# Fitting a minibinder to a CopG family transcriptional regulator

This site mixes greasy and charged groups in a small area. A helix presents two phenylalanines beside an arginine, and the loop that follows puts a proline and a leucine close to a glutamate. A binder has to cover the nonpolar surfaces while accommodating charges of both signs.

The target is a bacterial CopG family transcriptional regulator, or possibly one domain of it: MENKKKNKKVTVRFPKRLKIEMQASLIKSGYGLRGKSRWLKDAISTFLLQPDFVDYVEQGIDINLAELSEIEAFYLDQETIQNVKNAFFSIRVKYPLFEGVQSAIIRAAVIYHIMLK

The starting design is a helical minibinder of 94 residues: PSEYEKVLIQATYAARNGDAKKLAELMEIFIEFAKTKAGRKAARVFVQILQEFFDLDEDFINEVLKGLRYDDGAEVLEKHKDRILREVIDDINN

All the structures and binding effects here come from computation, and none from measurement.

The binder's helix 1 lies across the target's Phe89, Pro96 and Leu97, while its helix 3 runs past the target's Lys85, Phe88, Arg92 and Glu99. Every mutation is in the binder, and each mutant is built on the running best and compared with it.

## The target's helix around Arg92

Should Ile49→Gln be made, recognition of the target is predicted to deteriorate. Both side chains rest against the target's Arg92, so the contacts alone do not explain the loss. Perhaps the nonpolar stretch of the arginine is better served by a hydrocarbon neighbour than by an amide. Ile49 stays.

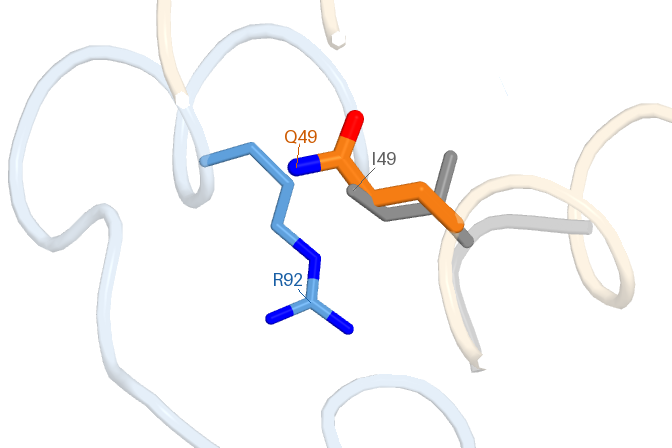
Ile49→Gln beside the target's Arg92, with the old side chain in gray, the new one in orange and target residues in blue. Only one of the repeated predictions is pictured each time, with dashes for its possible hydrogen bonds; the text goes by what most predictions agree on, which may be fewer bonds.

With Thr12→Val, the binder is expected to rank alongside the running best. Valine has nearly the shape of threonine, with a methyl replacing the hydroxyl, and it meets the same target residues, Phe89 and Arg92. The hydroxyl seems dispensable, but removing it earns nothing, so Thr12 remains.

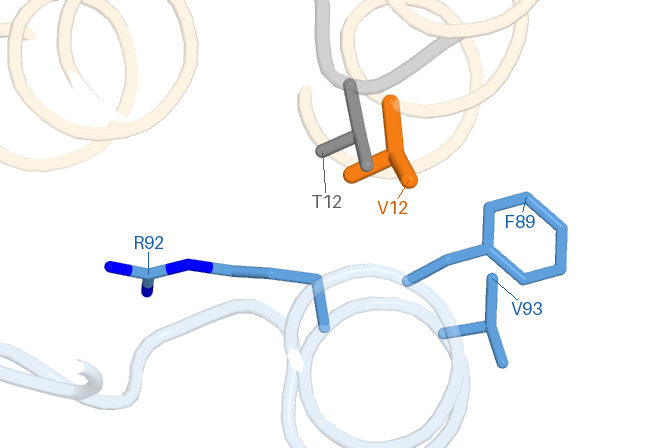
Thr12→Val with the target's Phe89, Arg92 and Val93.

What Phe53→Tyr does to predicted binding is leave it about as it is. The phenylalanine lies against the target's Lys85 and Phe88, and its backbone hydrogen-bonds to the lysine. Tyrosine holds on to Phe88 but loses Lys85, which suggests that the lysine contact contributes little. The starting design is still the running best.

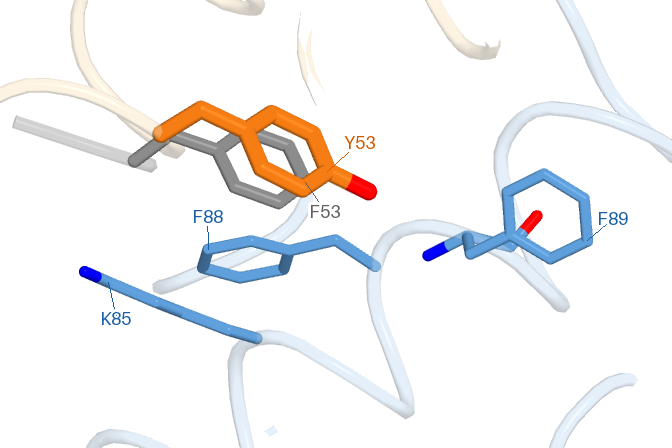
Phe53→Tyr with the target's Lys85, Phe88 and Phe89.

## The loop from Pro96 to Gly100 and its surroundings

Should Glu5→Pro and Phe54→Lys be made together, modelled recognition declines. Proline touches the target's Pro96 and Leu97 just as the glutamate does, and neither residue at 54 has a steady target contact. The cause may lie within the binder, since proline can disturb a helix and lysine is a poor substitute for an aromatic ring. Neither is adopted.

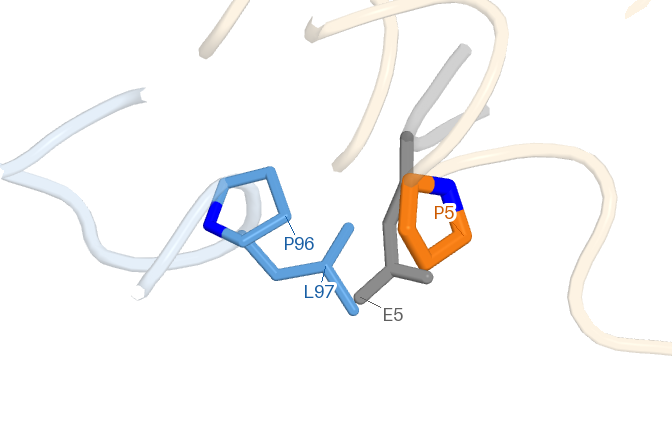
Glu5→Pro with the target's Pro96 and Leu97.

With Gln48→Glu and Phe54→Tyr, the binder is predicted to rank above the running best. The glutamine's hydrogen bond to the target's Arg92 becomes a salt bridge, while the contact with the target's Glu99 and the hydrogen bond to its Gly100 backbone survive. The new carboxylate does sit near the like charge of Glu99, a cost the arginine may offset. The binder's Tyr54 only grazes the target's Lys8. The salt bridge is the more plausible source of the gain, though the pair does not separate the two effects. Both mutations are carried forward.

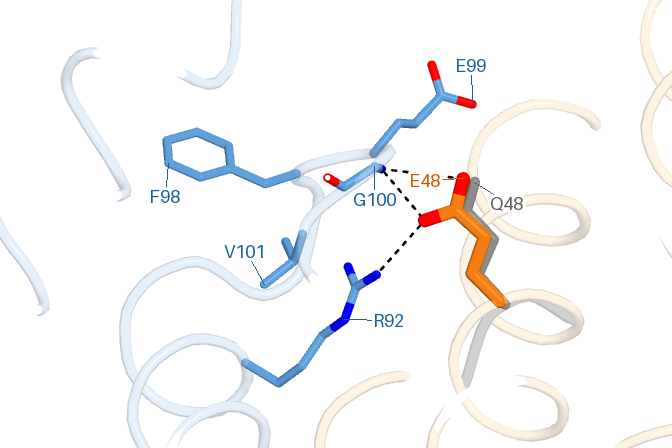
Gln48→Glu with the target's Arg92, Glu99 and Gly100.

What Glu5→Ser and Lys41→Tyr do to computed binding is weaken it greatly. Serine keeps the target's Pro96 but no longer reaches its Leu97. Tyrosine, like the lysine before it, lies along the target's Glu99, and it also touches Leu97 and hydrogen-bonds to that residue's backbone. Meanwhile the binder's Leu8 and Val45 both lose Leu97. The new bond apparently cannot repay the loss of nonpolar cover, and the pair is dropped.

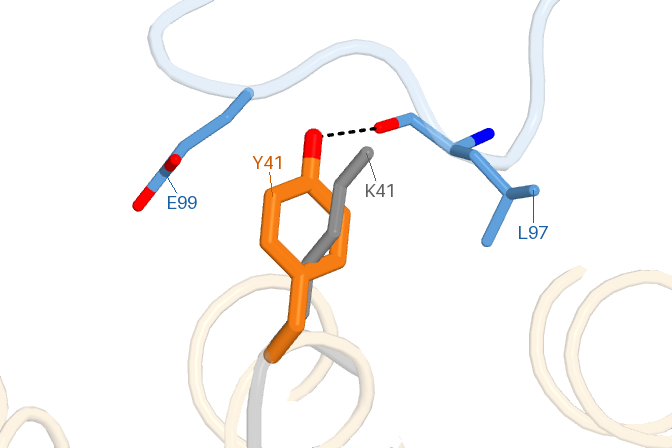
Lys41→Tyr with the target's Leu97 and Glu99.

Should Val45→Ile and Glu52→Tyr be made, recognition is expected to deteriorate sharply. Isoleucine extends the valine's contact with the target's Leu97 to Arg92 and Glu99. Tyrosine keeps the target's Phe88 and reaches Gln102, but gives up the glutamate's salt bridge to Arg92. The binder's Leu8 also loses Leu97, and its Lys41 loses Glu99. I suspect the missing salt bridge, although crowding by isoleucine could contribute. Neither mutation is kept.

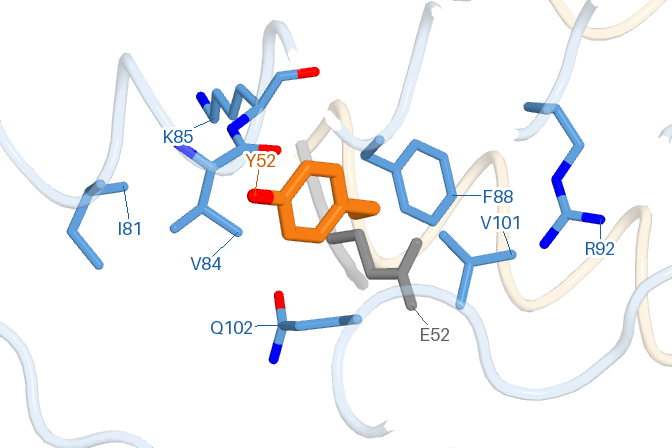
Glu52→Tyr with the target's Phe88, Arg92 and Gln102.

With Glu48→Asp, the binder falls far below the running best in predicted binding. Aspartate has the same charge but is one methylene shorter. It retains the hydrogen bond to the target's Gly100 backbone and loses both Arg92 and Glu99, and the binder's Lys41 also lets go of Glu99. Charge seems useful here only on a side chain long enough to deliver it. Glu48 stays.

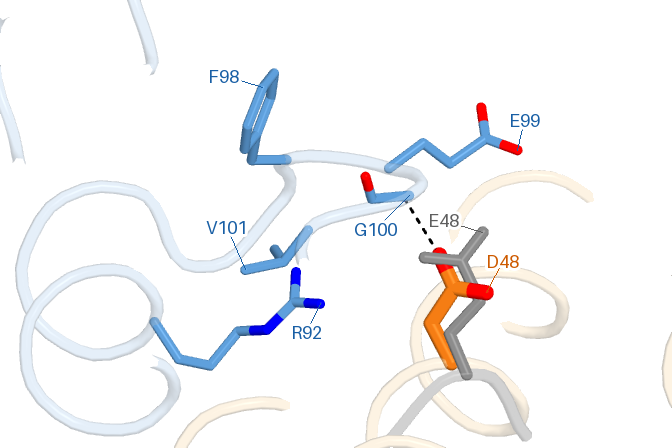
Glu48→Asp with the target's Arg92, Glu99 and Gly100.

## The periphery and the Phe89 face

What Tyr54→Phe and Asp91→Trp do to modelled binding is leave it essentially unchanged. Position 54 loses its faint touch on the target's Lys8, which now forms a salt bridge with the binder's Asp55. Tryptophan brushes the target's Met1 and Lys85, where the aspartate has no steady contact. Unless these effects cancel, Tyr54 matters little, which points to Glu48 as the source of the earlier gain. The running best stands.

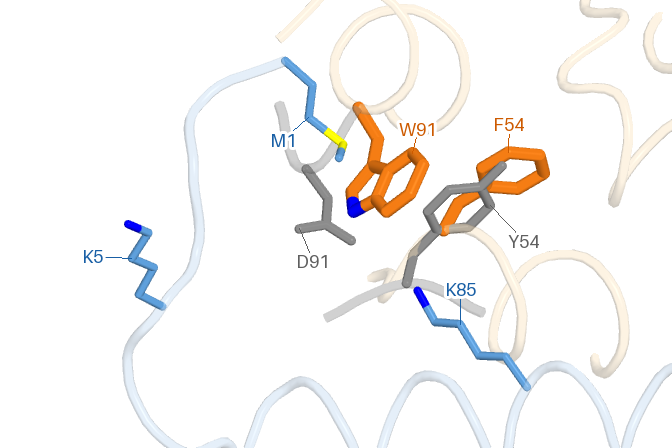
Asp91→Trp and Tyr54→Phe with the target's Met1, Lys5 and Lys85.

Should Arg16→Leu and Ile49→Leu be made, predicted recognition deteriorates badly. In the running best, the arginine lies against the target's Phe89 and the isoleucine against its Arg92. The mutant cannot be placed on the target with confidence, so there are no new contacts to interpret and no way to assign blame. It is set aside.

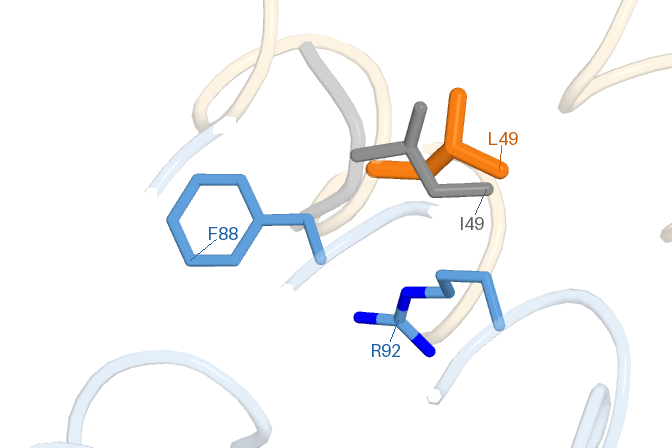
Ile49→Leu with the target's Phe88 and Arg92.

With Thr12→Arg, the binder is computed to rank far below the running best. The arginine touches the target's Arg92 but loses Phe89. The binder's Glu52 gains some contact with Arg92, but its Leu8 comes away from the target's Pro96 and Leu97, and its Ile9 from Pro96. Since valine is tolerated here, I infer that the position needs something compact: a long cation beside another arginine probably pushes helix 1 off the loop. Thr12 is retained.

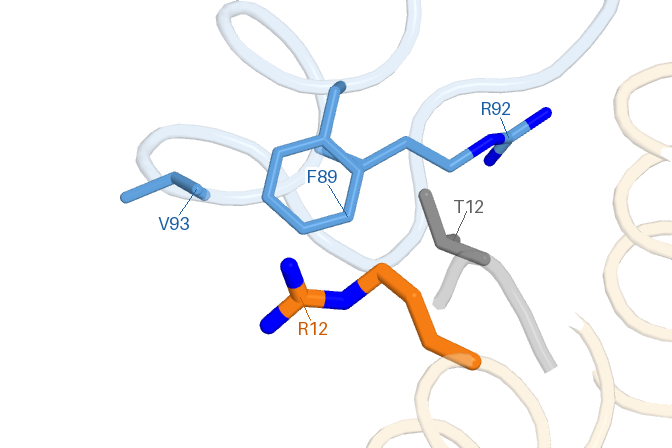
Thr12→Arg with the target's Phe89, Arg92 and Val93.

## Helix 3 against Glu99 and Arg92

What Ser2→Phe and Lys41→Asn do to expected binding is weaken it severely. The serine only skims the target's Leu97, and phenylalanine finds no steady partner. Asparagine loses the lysine's contact with the target's Glu99. A long, positive side chain plausibly suits that acidic neighbour, but both replacements of Lys41 come with a second mutation, so its share is uncertain. The pair is discarded.

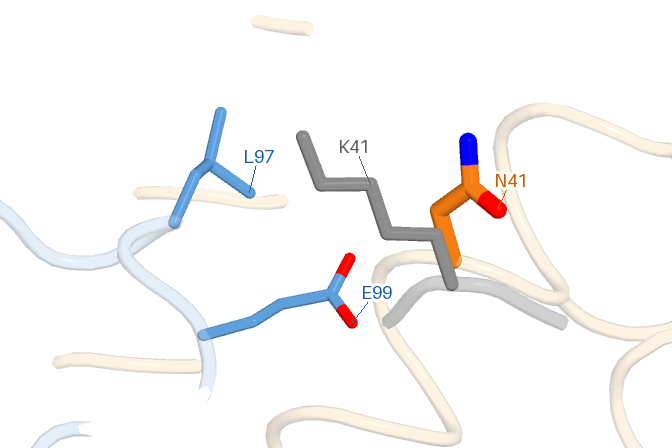
Lys41→Asn with the target's Leu97 and Glu99.

Should Glu48→Leu be made, recognition is predicted to drop steeply. Leucine still touches the target's Glu99 but can form neither the salt bridge to Arg92 nor the hydrogen bond to the Gly100 backbone, and the binder's Lys41 again loses Glu99. Taken with glutamine and aspartate, this suggests that the position needs both reach and a polar tip, preferably a negative one. Glu48 remains.

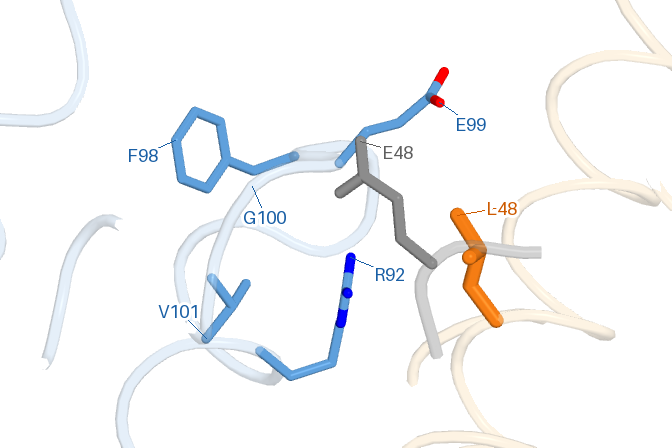
Glu48→Leu with the target's Arg92, Glu99 and Gly100.

With Arg16→Phe and Ile49→Tyr, the binder is expected to rank far beneath the running best. No reliable arrangement of the complex emerges, so we cannot tell what becomes of the original contacts with the target's Phe89 and Arg92. Every mutant that replaces Ile49 has fared worse, which casts suspicion on that position without clearing Phe16. Neither mutation goes forward.

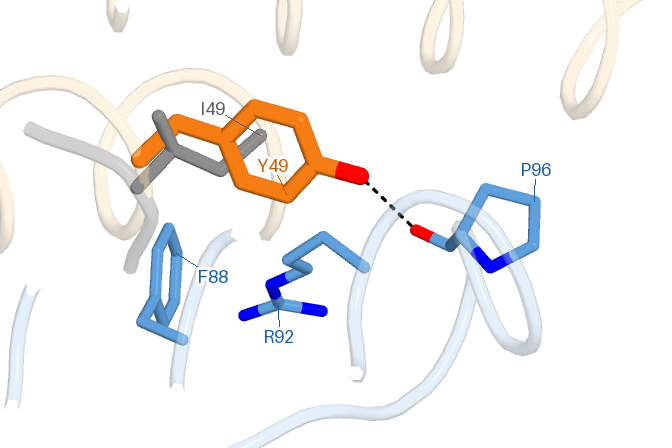
Ile49→Tyr with the target's Phe88, Arg92 and Pro96.

What Val45→Tyr and Glu58→Leu do to predicted binding is weaken it. Tyrosine keeps the valine's contact with the target's Leu97 and adds Glu99. However, the binder's Leu8 loses Leu97, its Lys41 loses Glu99, and the salt bridge from its Arg44 to Glu99 breaks, as though the ring displaces its neighbours. Leu58 also forfeits the glutamate's hydrogen bond to the target's Thr11. Either change could be responsible, and both are left behind.

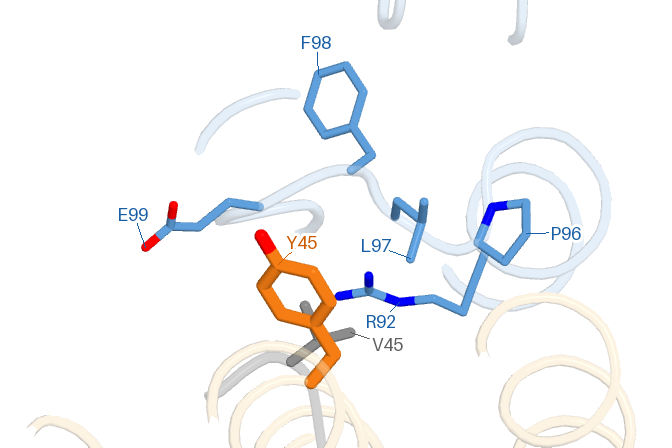
Val45→Tyr with the target's Arg92, Leu97 and Glu99.

## Helix 1 from Phe89 to Leu97

Should Arg16→Tyr be made, modelled recognition of the target improves. Tyrosine preserves the arginine's contact with the target's Phe89 and adds a hydrogen bond to its Asn86. An aromatic ring with a polar tip seems well matched to a phenylalanine flanked by an amide. This single mutation also shows that Arg16 is replaceable, which strengthens the suspicion about position 49 in the earlier pairs. The mutant becomes the running best.

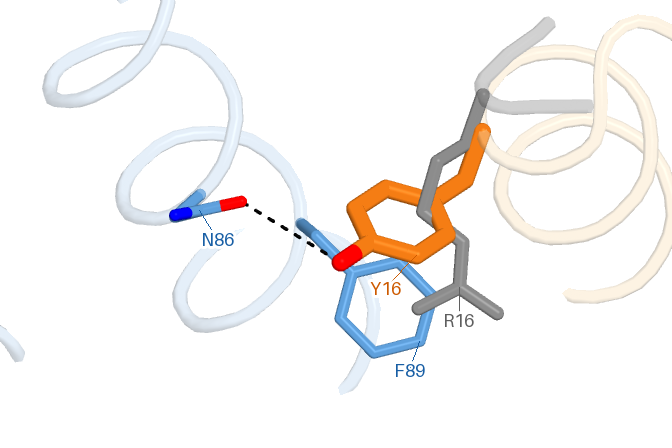
Arg16→Tyr with the target's Asn86 and Phe89.

With Tyr4→Phe and Leu8→Lys, the binder's predicted rank sinks far below the running best. Beforehand, the tyrosine makes only glancing contact with the target's Leu97, while the leucine covers both Pro96 and Leu97. The mutant has no dependable position on the target. Putting a charge against that nonpolar patch is the likelier culprit, though this is untested in isolation. The pair is rejected.

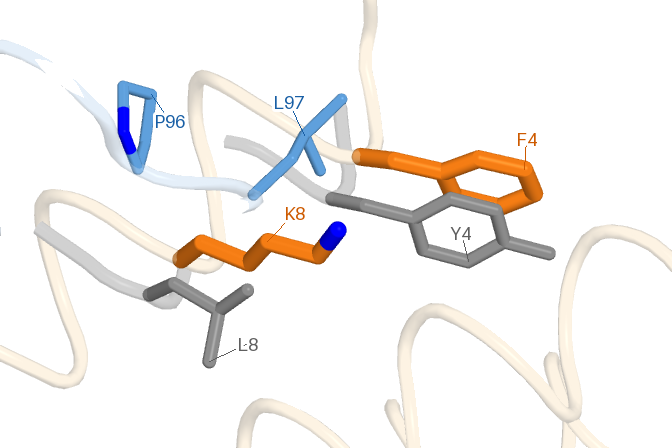
Leu8→Lys and Tyr4→Phe with the target's Pro96 and Leu97.

What Leu8→Ile and Arg44→Met do to computed binding is weaken it drastically. Isoleucine keeps the target's Pro96 and Leu97 and, along with the binder's Val45, gains Arg92. Methionine loses the arginine's salt bridge to the target's Glu99. The binder's Arg69 loses its own bridge to Glu99 too, and its Glu58 no longer bonds to the backbone of the target's Thr11. Leaving Glu99 without these partners probably outweighs the added contact, although the isoleucine may share the blame. Neither mutation is retained.

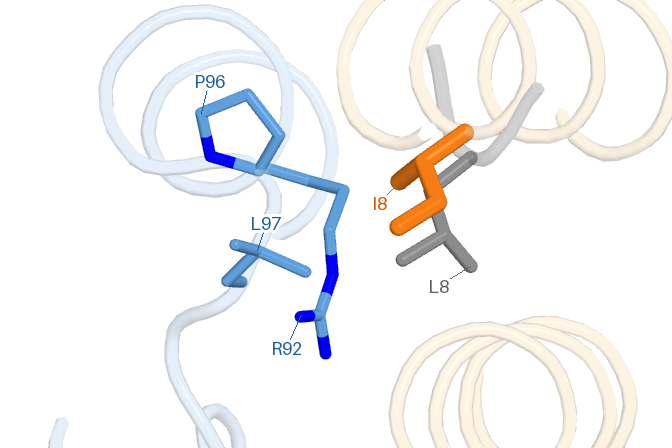
Leu8→Ile with the target's Arg92, Pro96 and Leu97.

## What this target wants from a binder

The best design overall carries Arg16→Tyr, Gln48→Glu and Phe54→Tyr. Its interface is modelled with confidence, and it is predicted to bind far better than the starting design.

Its sequence is: PSEYEKVLIQATYAAYNGDAKKLAELMEIFIEFAKTKAGRKAARVFVEILQEFYDLDEDFINEVLKGLRYDDGAEVLEKHKDRILREVIDDINN

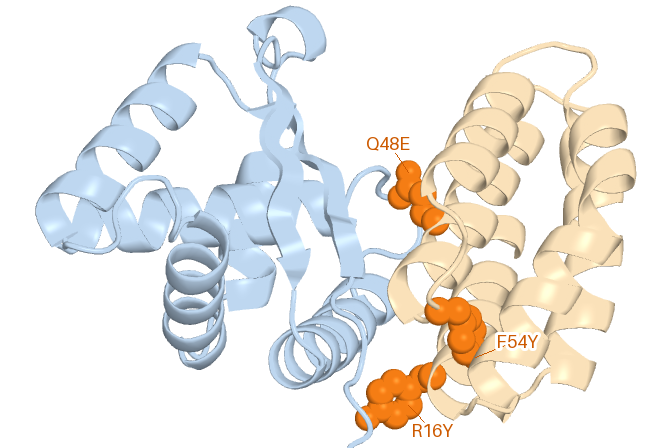
The whole final complex, with the target in pale blue, the binder in pale orange and the side chains that differ from the start as orange spheres.

The predictions favor meeting the target's Arg92 with glutamates at binder positions 48 and 52, and with isoleucine alongside at 49. The evidence is strongest at 48, where a shorter acid or a nonpolar side chain is very costly. On the target's helix, they favor tyrosine at binder position 16 to engage both Phe89 and Asn86, a compact threonine or valine at 12, and either phenylalanine or tyrosine at 53 against Phe88.

At the loop, the predictions favor covering the target's Pro96 and Leu97 with the binder's Leu8, Ile9 and Val45, and surrounding the target's Glu99 with the binder's Lys41, Arg44 and Arg69. These preferences are less certain, since they rest largely on paired mutations and contact patterns.

They argue against a long cation at 12 and, more tentatively, against charge at 8 or extra bulk at 45. Above all, they disfavor new contacts that come at the expense of the salt bridges to the target's Arg92 and Glu99 or the nonpolar cover over its Leu97.